Side-chain edits to a minibinder against a bacterial glyoxalase

The starting design was a minibinder of 76 residues that lay against a bacterial glyoxalase, touching it with two helices and the short strand between them. All structures and outcomes here were computed, so each change in binding is a prediction rather than a measurement.

Target sequence: MKIFTFVIILFSLMVNAQTKKINLKIDHQALLVNDLKKSGDFYIKVLGFQEIENASGGSPKRWFKNSEGKEIHLIYREKTVDELPKDIHMAYKVDDLISFIDHLKNLGIEFSDWPGNKNKVQLREDGFNQIYIQDPTGYWIEINDVK

Starting binder sequence: SKEELDYLLEKLKTAVGEEKRLVLRDLVKLIKEQHAEKRGPDAPFYIDHDPDVLVAIMTGDDPEKASAFLRNQYNQ

Computed backbone of the complex, before any changes:
Amino acid sequence: MKIFTFVIILFSLMVNAQTKKINLKIDHQALLVNDLKKSGDFYIKVLGFQEIENASGGSPKRWFKNSEGKEIHLIYREKTVDELPKDIHMAYKVDDLISFIDHLKNLGIEFSDWPGNKNKVQLREDGFNQIYIQDPTGYWIEINDVK
Amino acid sequence: SKEELDYLLEKLKTAVGEEKRLVLRDLVKLIKEQHAEKRGPDAPFYIDHDPDVLVAIMTGDDPEKASAFLRNQYNQ
């Protein structure tokens, strides 16, 4: 074994480990809801989540995952927060916004642009499109066609 | 300028994928600059459209509808 080769490999490993960036990944979002059935049905039927077994005890909960495996945890509480301003929202990408809008129309779900104009799609300054909807609790959700 | 607008609208007719997004970005920038010139730099700026305009833009099935919409935004 060549001593110089071994030392070079160890130094490269040490340097690489010292420059490693923080690598956080989104795992889940937790939401307070006052109607687990209505909210669960929304996340399944409108947003295409699948229900999963929840790993926690305590208050009634329902857990869901999307196609990426990212989770939404619905936590029951009789009184939730007051309606949040639209500036506080979740955002999801969709490959085909046209088809998603048709999906919303088939379900009778209203969408709007940022200012709140009904049945309007916003053309963004970066050339992508977006819309807004609310879940049954009143949480704002952006749907966009960002890649 | 109107010349820049005509150029970008022509490119939009055949642009696909990422090229289409970049053309739309440049169009929105041009329209925003025109808006700011007419109404001042602090005026609120939004472009919103009906879903049929979204279809026209994204599918390319009705390039004249897409062009007419964006030209109207520029001239407002």

The binder's second helix presented Arg21, Arg25, Val28 and Lys32 to target residues 123 to 128. On its strand, Ile47 and His49 formed backbone hydrogen bonds with the target's Leu123 and Val121. Its third helix set Pro51, Leu54 and Val55 against a largely nonpolar patch that included the target's Leu97, Ile98 and Ile101. Each variant was built on the best design so far and compared with it.

The first variant changed arginine 25 to asparagine and lysine 32 to isoleucine, and was far less likely to bind, by the model. Asn25 stayed against the target's Asp126 and gained a hydrogen bond to the backbone of Glu125. Ile32 still touched the target's Glu125 but could not keep the lysine's salt bridge. The paired edits could not be judged separately.

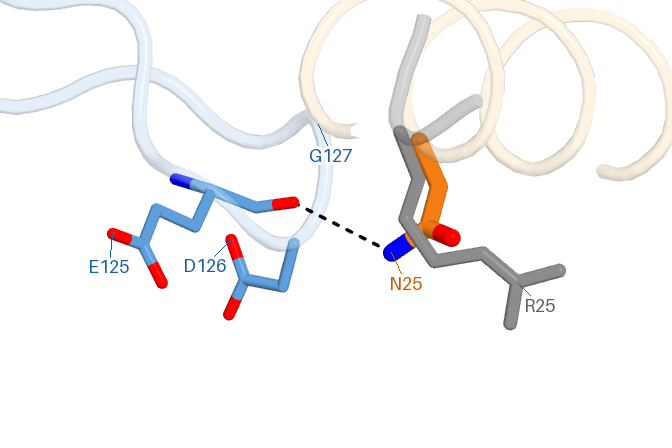
Arginine 25 to asparagine near target Glu125, Asp126 and Gly127, with the old side chain gray, the new one orange and target residues blue. The close-ups each come from a single predicted structure, whose polar contacts are dashed; the description keeps to bonds found in a majority of the models.

Changing lysine 32 to asparagine alone had a strongly negative predicted effect. The binder could no longer be placed reliably on the target. Asparagine is shorter and uncharged, so losing the salt bridge to the target's Glu125 was a plausible cause.

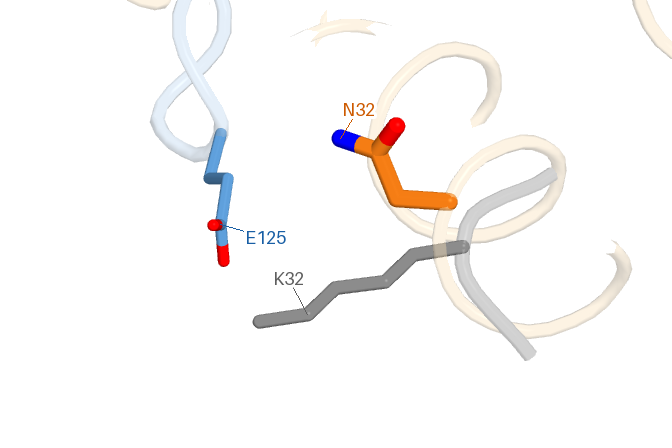
Lysine 32 to asparagine beside target Glu125, with the variant laid onto the earlier pose.

With lysine 32 changed to glutamate, the model again made binding far less likely. A negative charge now sat near the target's Glu125, replacing attraction with repulsion. All three substitutions had removed the positive charge, which suggested that this helix depended on it.

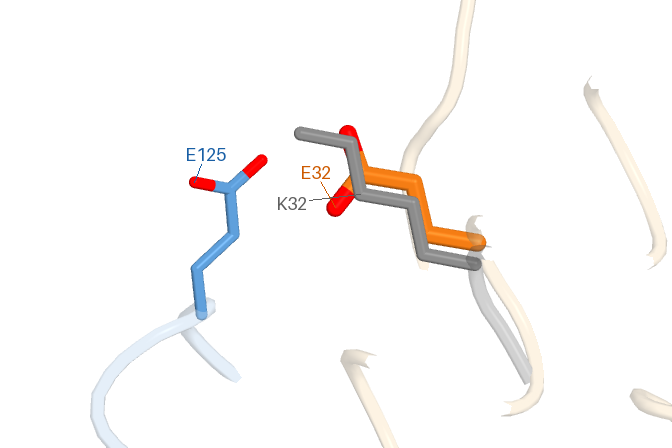
Lysine 32 to glutamate beside target Glu125.

Valine 28 to leucine, on the same helix, had a large negative predicted effect. Leucine touched the target's Leu123 and Glu125 just as valine had, and the binder even gained contacts elsewhere. The contacts did not explain the loss, although the larger side chain may have fitted poorly.

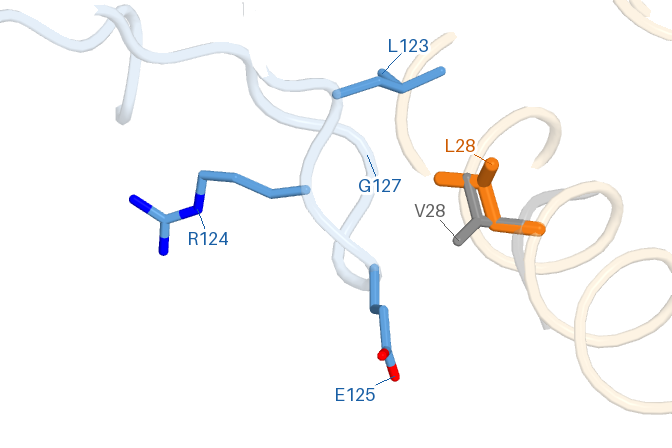
Valine 28 to leucine near target Leu123, Arg124, Glu125 and Gly127.

The next variant combined aspartate 50 to leucine with valine 55 to alanine, and by the model it was much less likely to bind. No dependable arrangement of the complex emerged. Binder Asp50 had formed a salt bridge with the target's Lys120, which leucine cannot make, and Val55 had rested on the target's Ile98. Either edit might have been responsible.

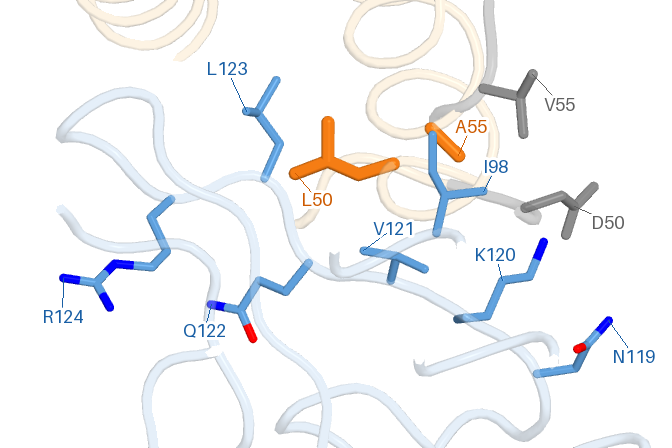
Aspartate 50 to leucine and valine 55 to alanine, laid onto the earlier pose, with target Ile98 and Asn119 to Arg124.

Aspartate 48 to asparagine, together with methionine 58 to glutamine, had a positive predicted effect. On the strand, Asn48 removed a negative charge from beside the target's Asp113, while giving up a hydrogen bond to Asn117 and contact with Lys120. On the third helix, Met58 had only grazed the target, whereas Gln58 settled against its Ile98 and hydrogen-bonded to its Asp145. Both edits were carried forward, though this comparison could not divide the credit.

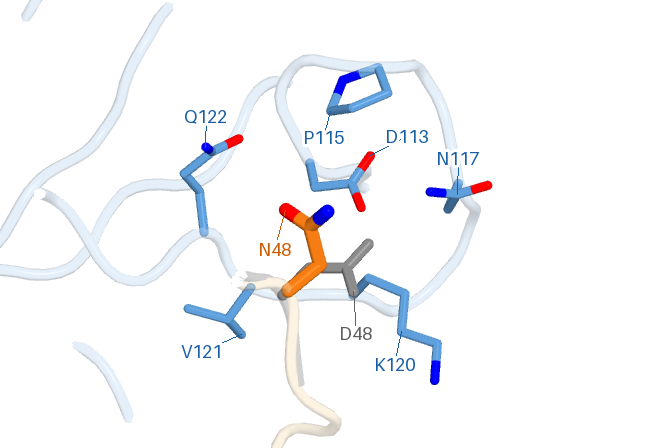
Aspartate 48 to asparagine near target Asp113, Asn117 and Lys120.

Changing the new asparagine 48 to phenylalanine made the binder less likely to bind, by the model. The ring kept contact with the target's Asp113 and also reached Gln122. These neighbours are polar, and covering them with a nonpolar group may have cost more than the added contact returned.

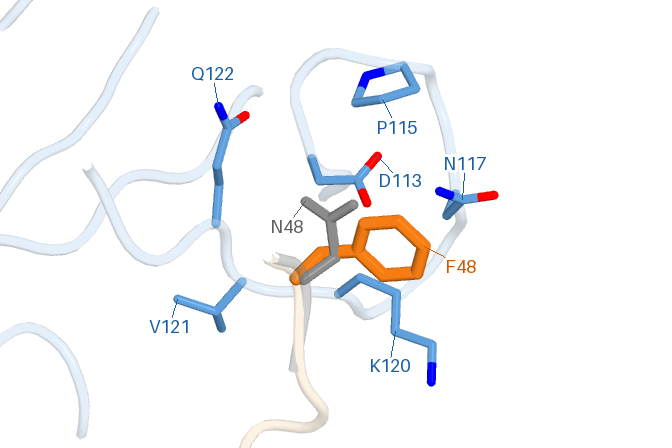
Asparagine 48 to phenylalanine near target Asp113 and Gln122.

For leucine 54 to glycine, the predicted effect was strongly negative. Leucine had nestled among the target's Leu97, Ile98, Val121 and Asn129, where glycine made no lasting contact. The binder's Val55 and Gln58 also came away from the target's Ile98. This suggested that the side chain anchored the third helix, although glycine may also have weakened the helix itself.

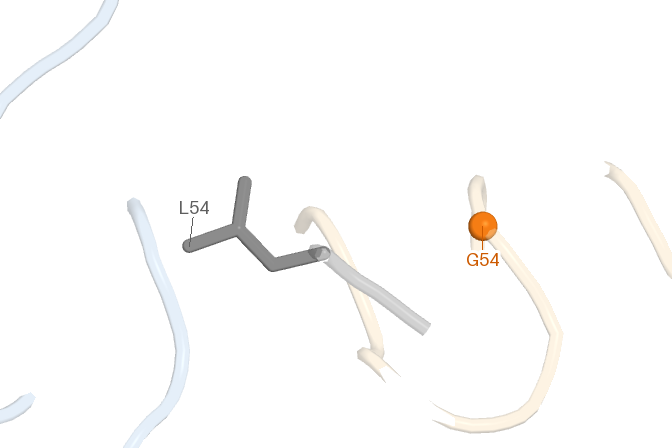
Leucine 54 to glycine, with the old binder laid onto the new pose and no target residue close enough to draw.

Leucine 54 to phenylalanine gave a binder that the model found more likely to bind. The ring retained leucine's partners and extended to the target's Ile101, probably filling the hydrophobic patch more completely. Elsewhere, binder Leu24 met target Leu123, and the hydrogen bond from binder His49 moved from target Asn129 to the backbone of Val121. This became the best design so far. In it, Asn48 hydrogen-bonded to the target's Asp113, and Gln58 to its Asn129.

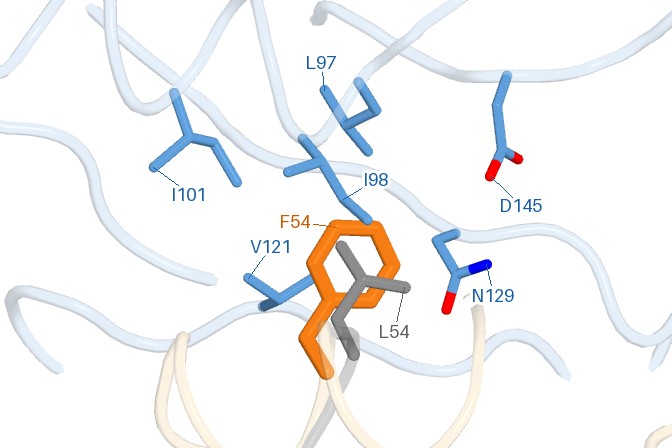
Leucine 54 to phenylalanine among target Leu97, Ile98, Ile101, Val121 and Asn129.

The predicted effect of asparagine 48 to threonine was neutral. Threonine's hydroxyl could serve in place of the amide, and the hydrogen bond to the target's Asp113 persisted. An added contact with the target's Gln122 brought no evident benefit, so asparagine stayed.

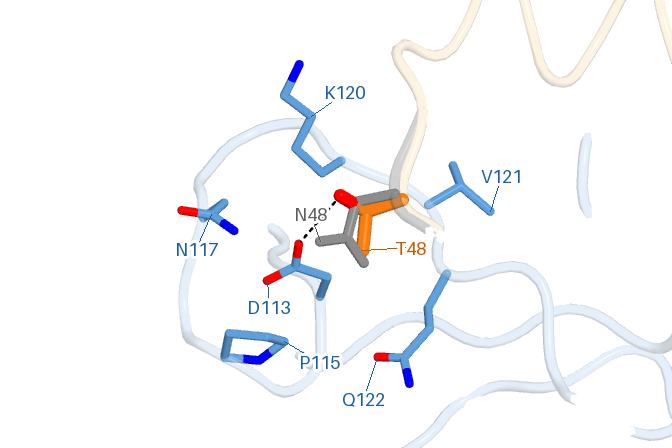
Asparagine 48 to threonine near target Asp113 and Gln122.

Returning glutamine 58 to methionine left the design far less likely to bind, by the model. Its position on the target became uncertain. Methionine is similar in length but lacks the amide that had bonded to the target's Asn129. This reversal suggested that glutamine had contributed to the earlier paired gain.

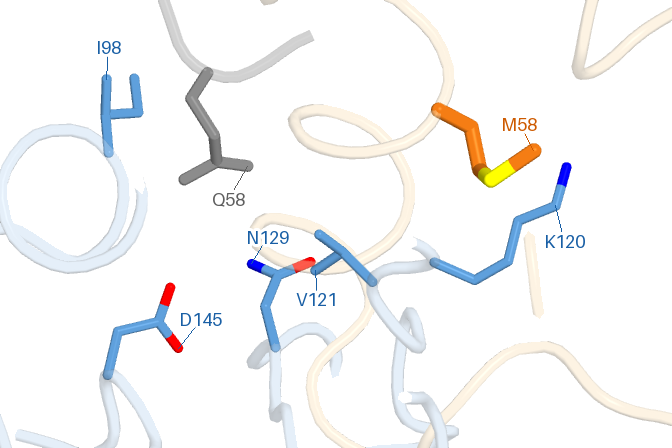
Glutamine 58 to methionine, laid onto the earlier pose, near target Ile98, Asn129 and Asp145.

Valine 55 to alanine, now made alone, left the design about as likely to bind in the model. Alanine only brushed the target's Ile98, so valine's fuller contact seemed dispensable, though valine was retained. This pointed to the edit at binder position 50 as the likelier cause of the earlier paired loss, with the caveat that the surrounding design had since changed.

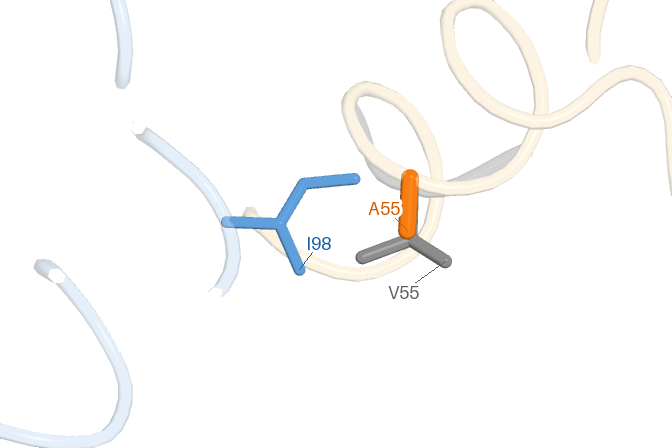
Valine 55 to alanine beside target Ile98.

Glutamine 58 to leucine had a large negative predicted effect. Leucine still leaned on the target's Ile98 but could not hydrogen-bond to Asn129, which bonded to the binder's His49 instead. Taken with methionine, this implied that nonpolar contact was insufficient at this polar edge of the patch.

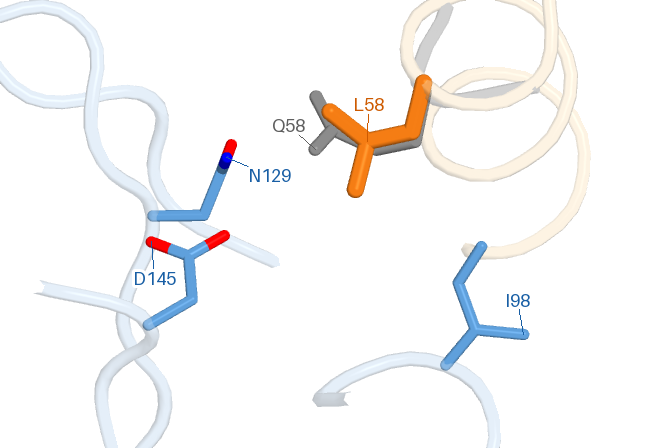
Glutamine 58 to leucine near target Ile98, Asn129 and Asp145.

When asparagine 48 went back to aspartate, the predicted effect was negligible. The hydrogen bond to the target's Asp113 gave way to neighbouring like charges, perhaps offset by renewed contact with its positive Lys120. Asparagine was kept, but the earlier paired gain now appeared to have come mainly from Gln58.

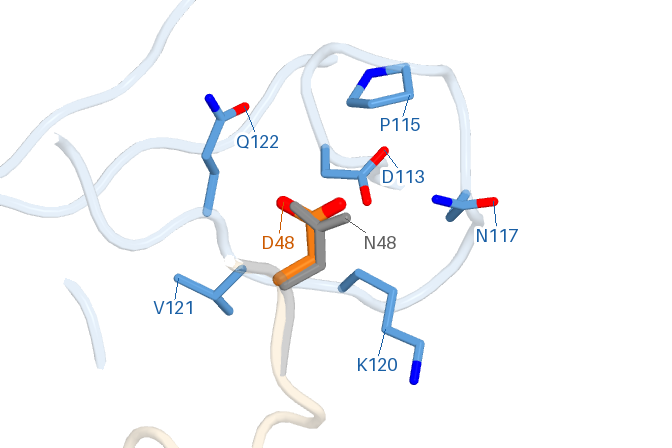
Asparagine 48 to aspartate near target Asp113 and Lys120.

Arginine 21 to glutamine, on the second helix, was neither more nor less likely to bind, by the model. Glutamine preserved the hydrogen bond to the backbone of the target's Asp126 and the contacts with Gly127 and Phe128. Arginine remained, although its charge seemed unnecessary.

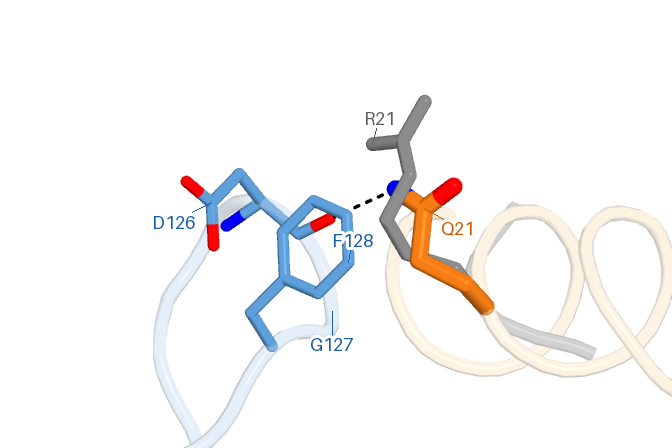
Arginine 21 to glutamine near target Asp126, Gly127 and Phe128.

Histidine 49 to arginine and proline 51 to asparagine were made together, and their predicted effect was strongly negative. The model could not settle on a placement. Binder His49 had lain against the target's Val121, where a long, charged side chain might fit badly. Pro51 had touched the target's Asn119 and may have helped shape the start of the third helix. Neither edit could be singled out.

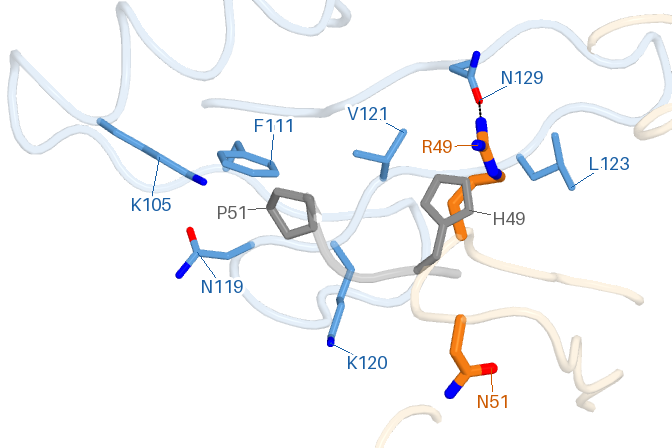
Histidine 49 to arginine and proline 51 to asparagine near target Phe111, Asn119, Val121 and Leu123.

With arginine 21 changed to glutamate, the predicted effect was negative. Glutamate formed a salt bridge with the target's Lys147 and still touched Phe128, but lost the hydrogen bond to the Asp126 backbone and the contact with Gly127. Arginine and glutamine can both donate hydrogen bonds, whereas charged glutamate cannot, so donation probably mattered more than the new ion pair.

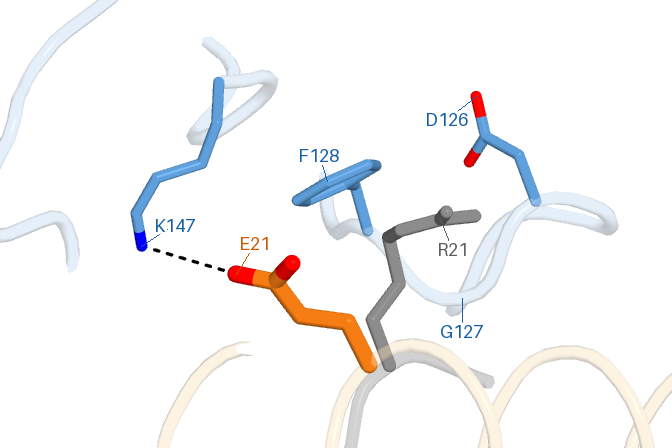
Arginine 21 to glutamate near target Asp126, Gly127, Phe128 and Lys147.

Histidine 49 to methionine made binding more likely, by the model. The backbone pairing with the target's Val121 survived, while the side chain exchanged histidine's additional hydrogen bond for contact with Leu123 as well as Val121. A flexible, nonpolar residue appeared to suit these hydrophobic neighbours, and the edit was carried forward.

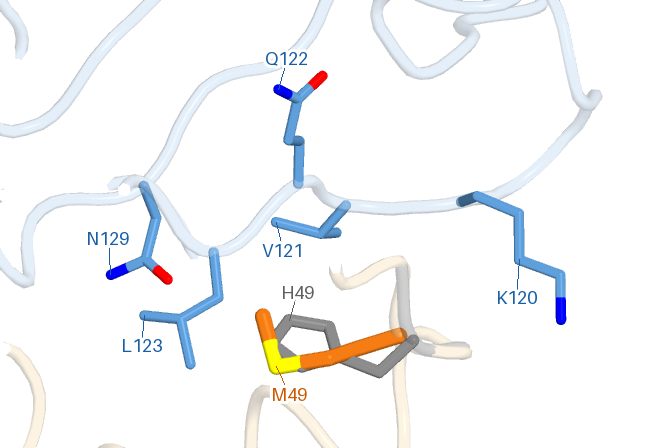
Histidine 49 to methionine beside target Val121 and Leu123.

For asparagine 48 to histidine, the predicted effect was essentially neutral. Histidine maintained the hydrogen bond to the target's Asp113 and also touched Lys120. Its tolerance hinted that phenylalanine's earlier cost lay in being nonpolar more than in having a ring. Asparagine was retained.

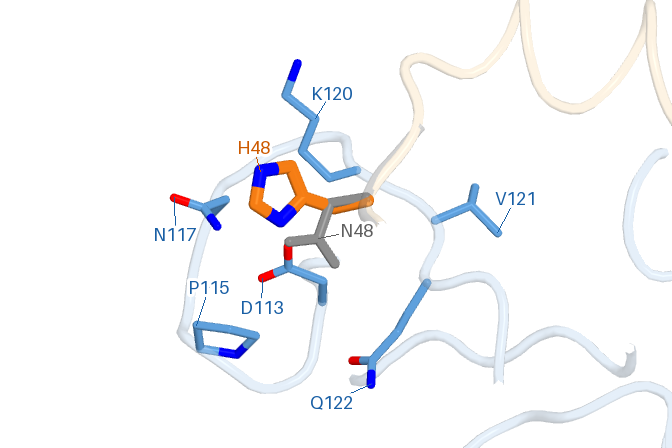
Asparagine 48 to histidine near target Asp113 and Lys120.

The best design overall carried Asn48, Met49, Phe54 and Gln58. By the model, it was far more likely to bind than the starting design, and its interface was predicted with confidence.

Final binder sequence: SKEELDYLLEKLKTAVGEEKRLVLRDLVKLIKEQHAEKRGPDAPFYINMDPDVFVAIQTGDDPEKASAFLRNQYNQ

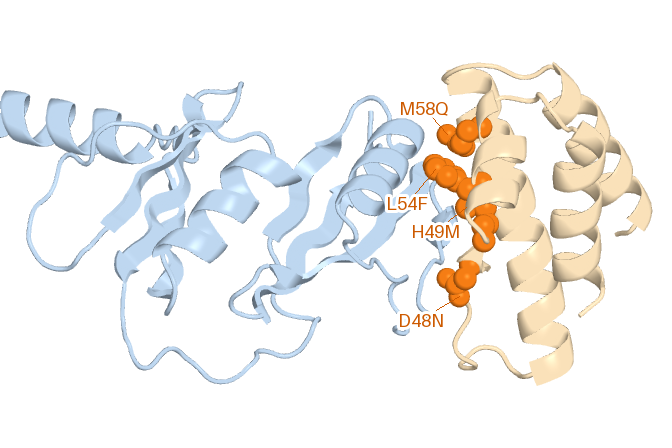
The final complex, with the target pale blue, the binder pale orange and the side chains that differ from the start as orange spheres.

The predictions favored a binder that paired its strand with the target's Val121 and Leu123 and covered the adjoining hydrophobic surface. That meant a large nonpolar side chain at binder position 54, phenylalanine being the best tried, and methionine over histidine at 49. Polar partners mattered around this core. The model preferred glutamine at binder position 58 near the target's Asn129 and Asp145, lysine at 32 opposite Glu125, and a hydrogen-bond donor at 21 for the Asp126 backbone. Keeping binder Asp50 against the target's Lys120 also looked prudent, on less direct evidence. Position 48 accepted several polar residues, and 55 tolerated alanine.

The predictions argued against removing the positive charge at binder position 32, enlarging Val28 to leucine, stripping the side chain from 54, placing glutamate at 21, and putting nonpolar residues at 48 or 58. Added contacts alone were a poor guide, since the modelled gains came where a side chain's chemistry matched the target surface it faced.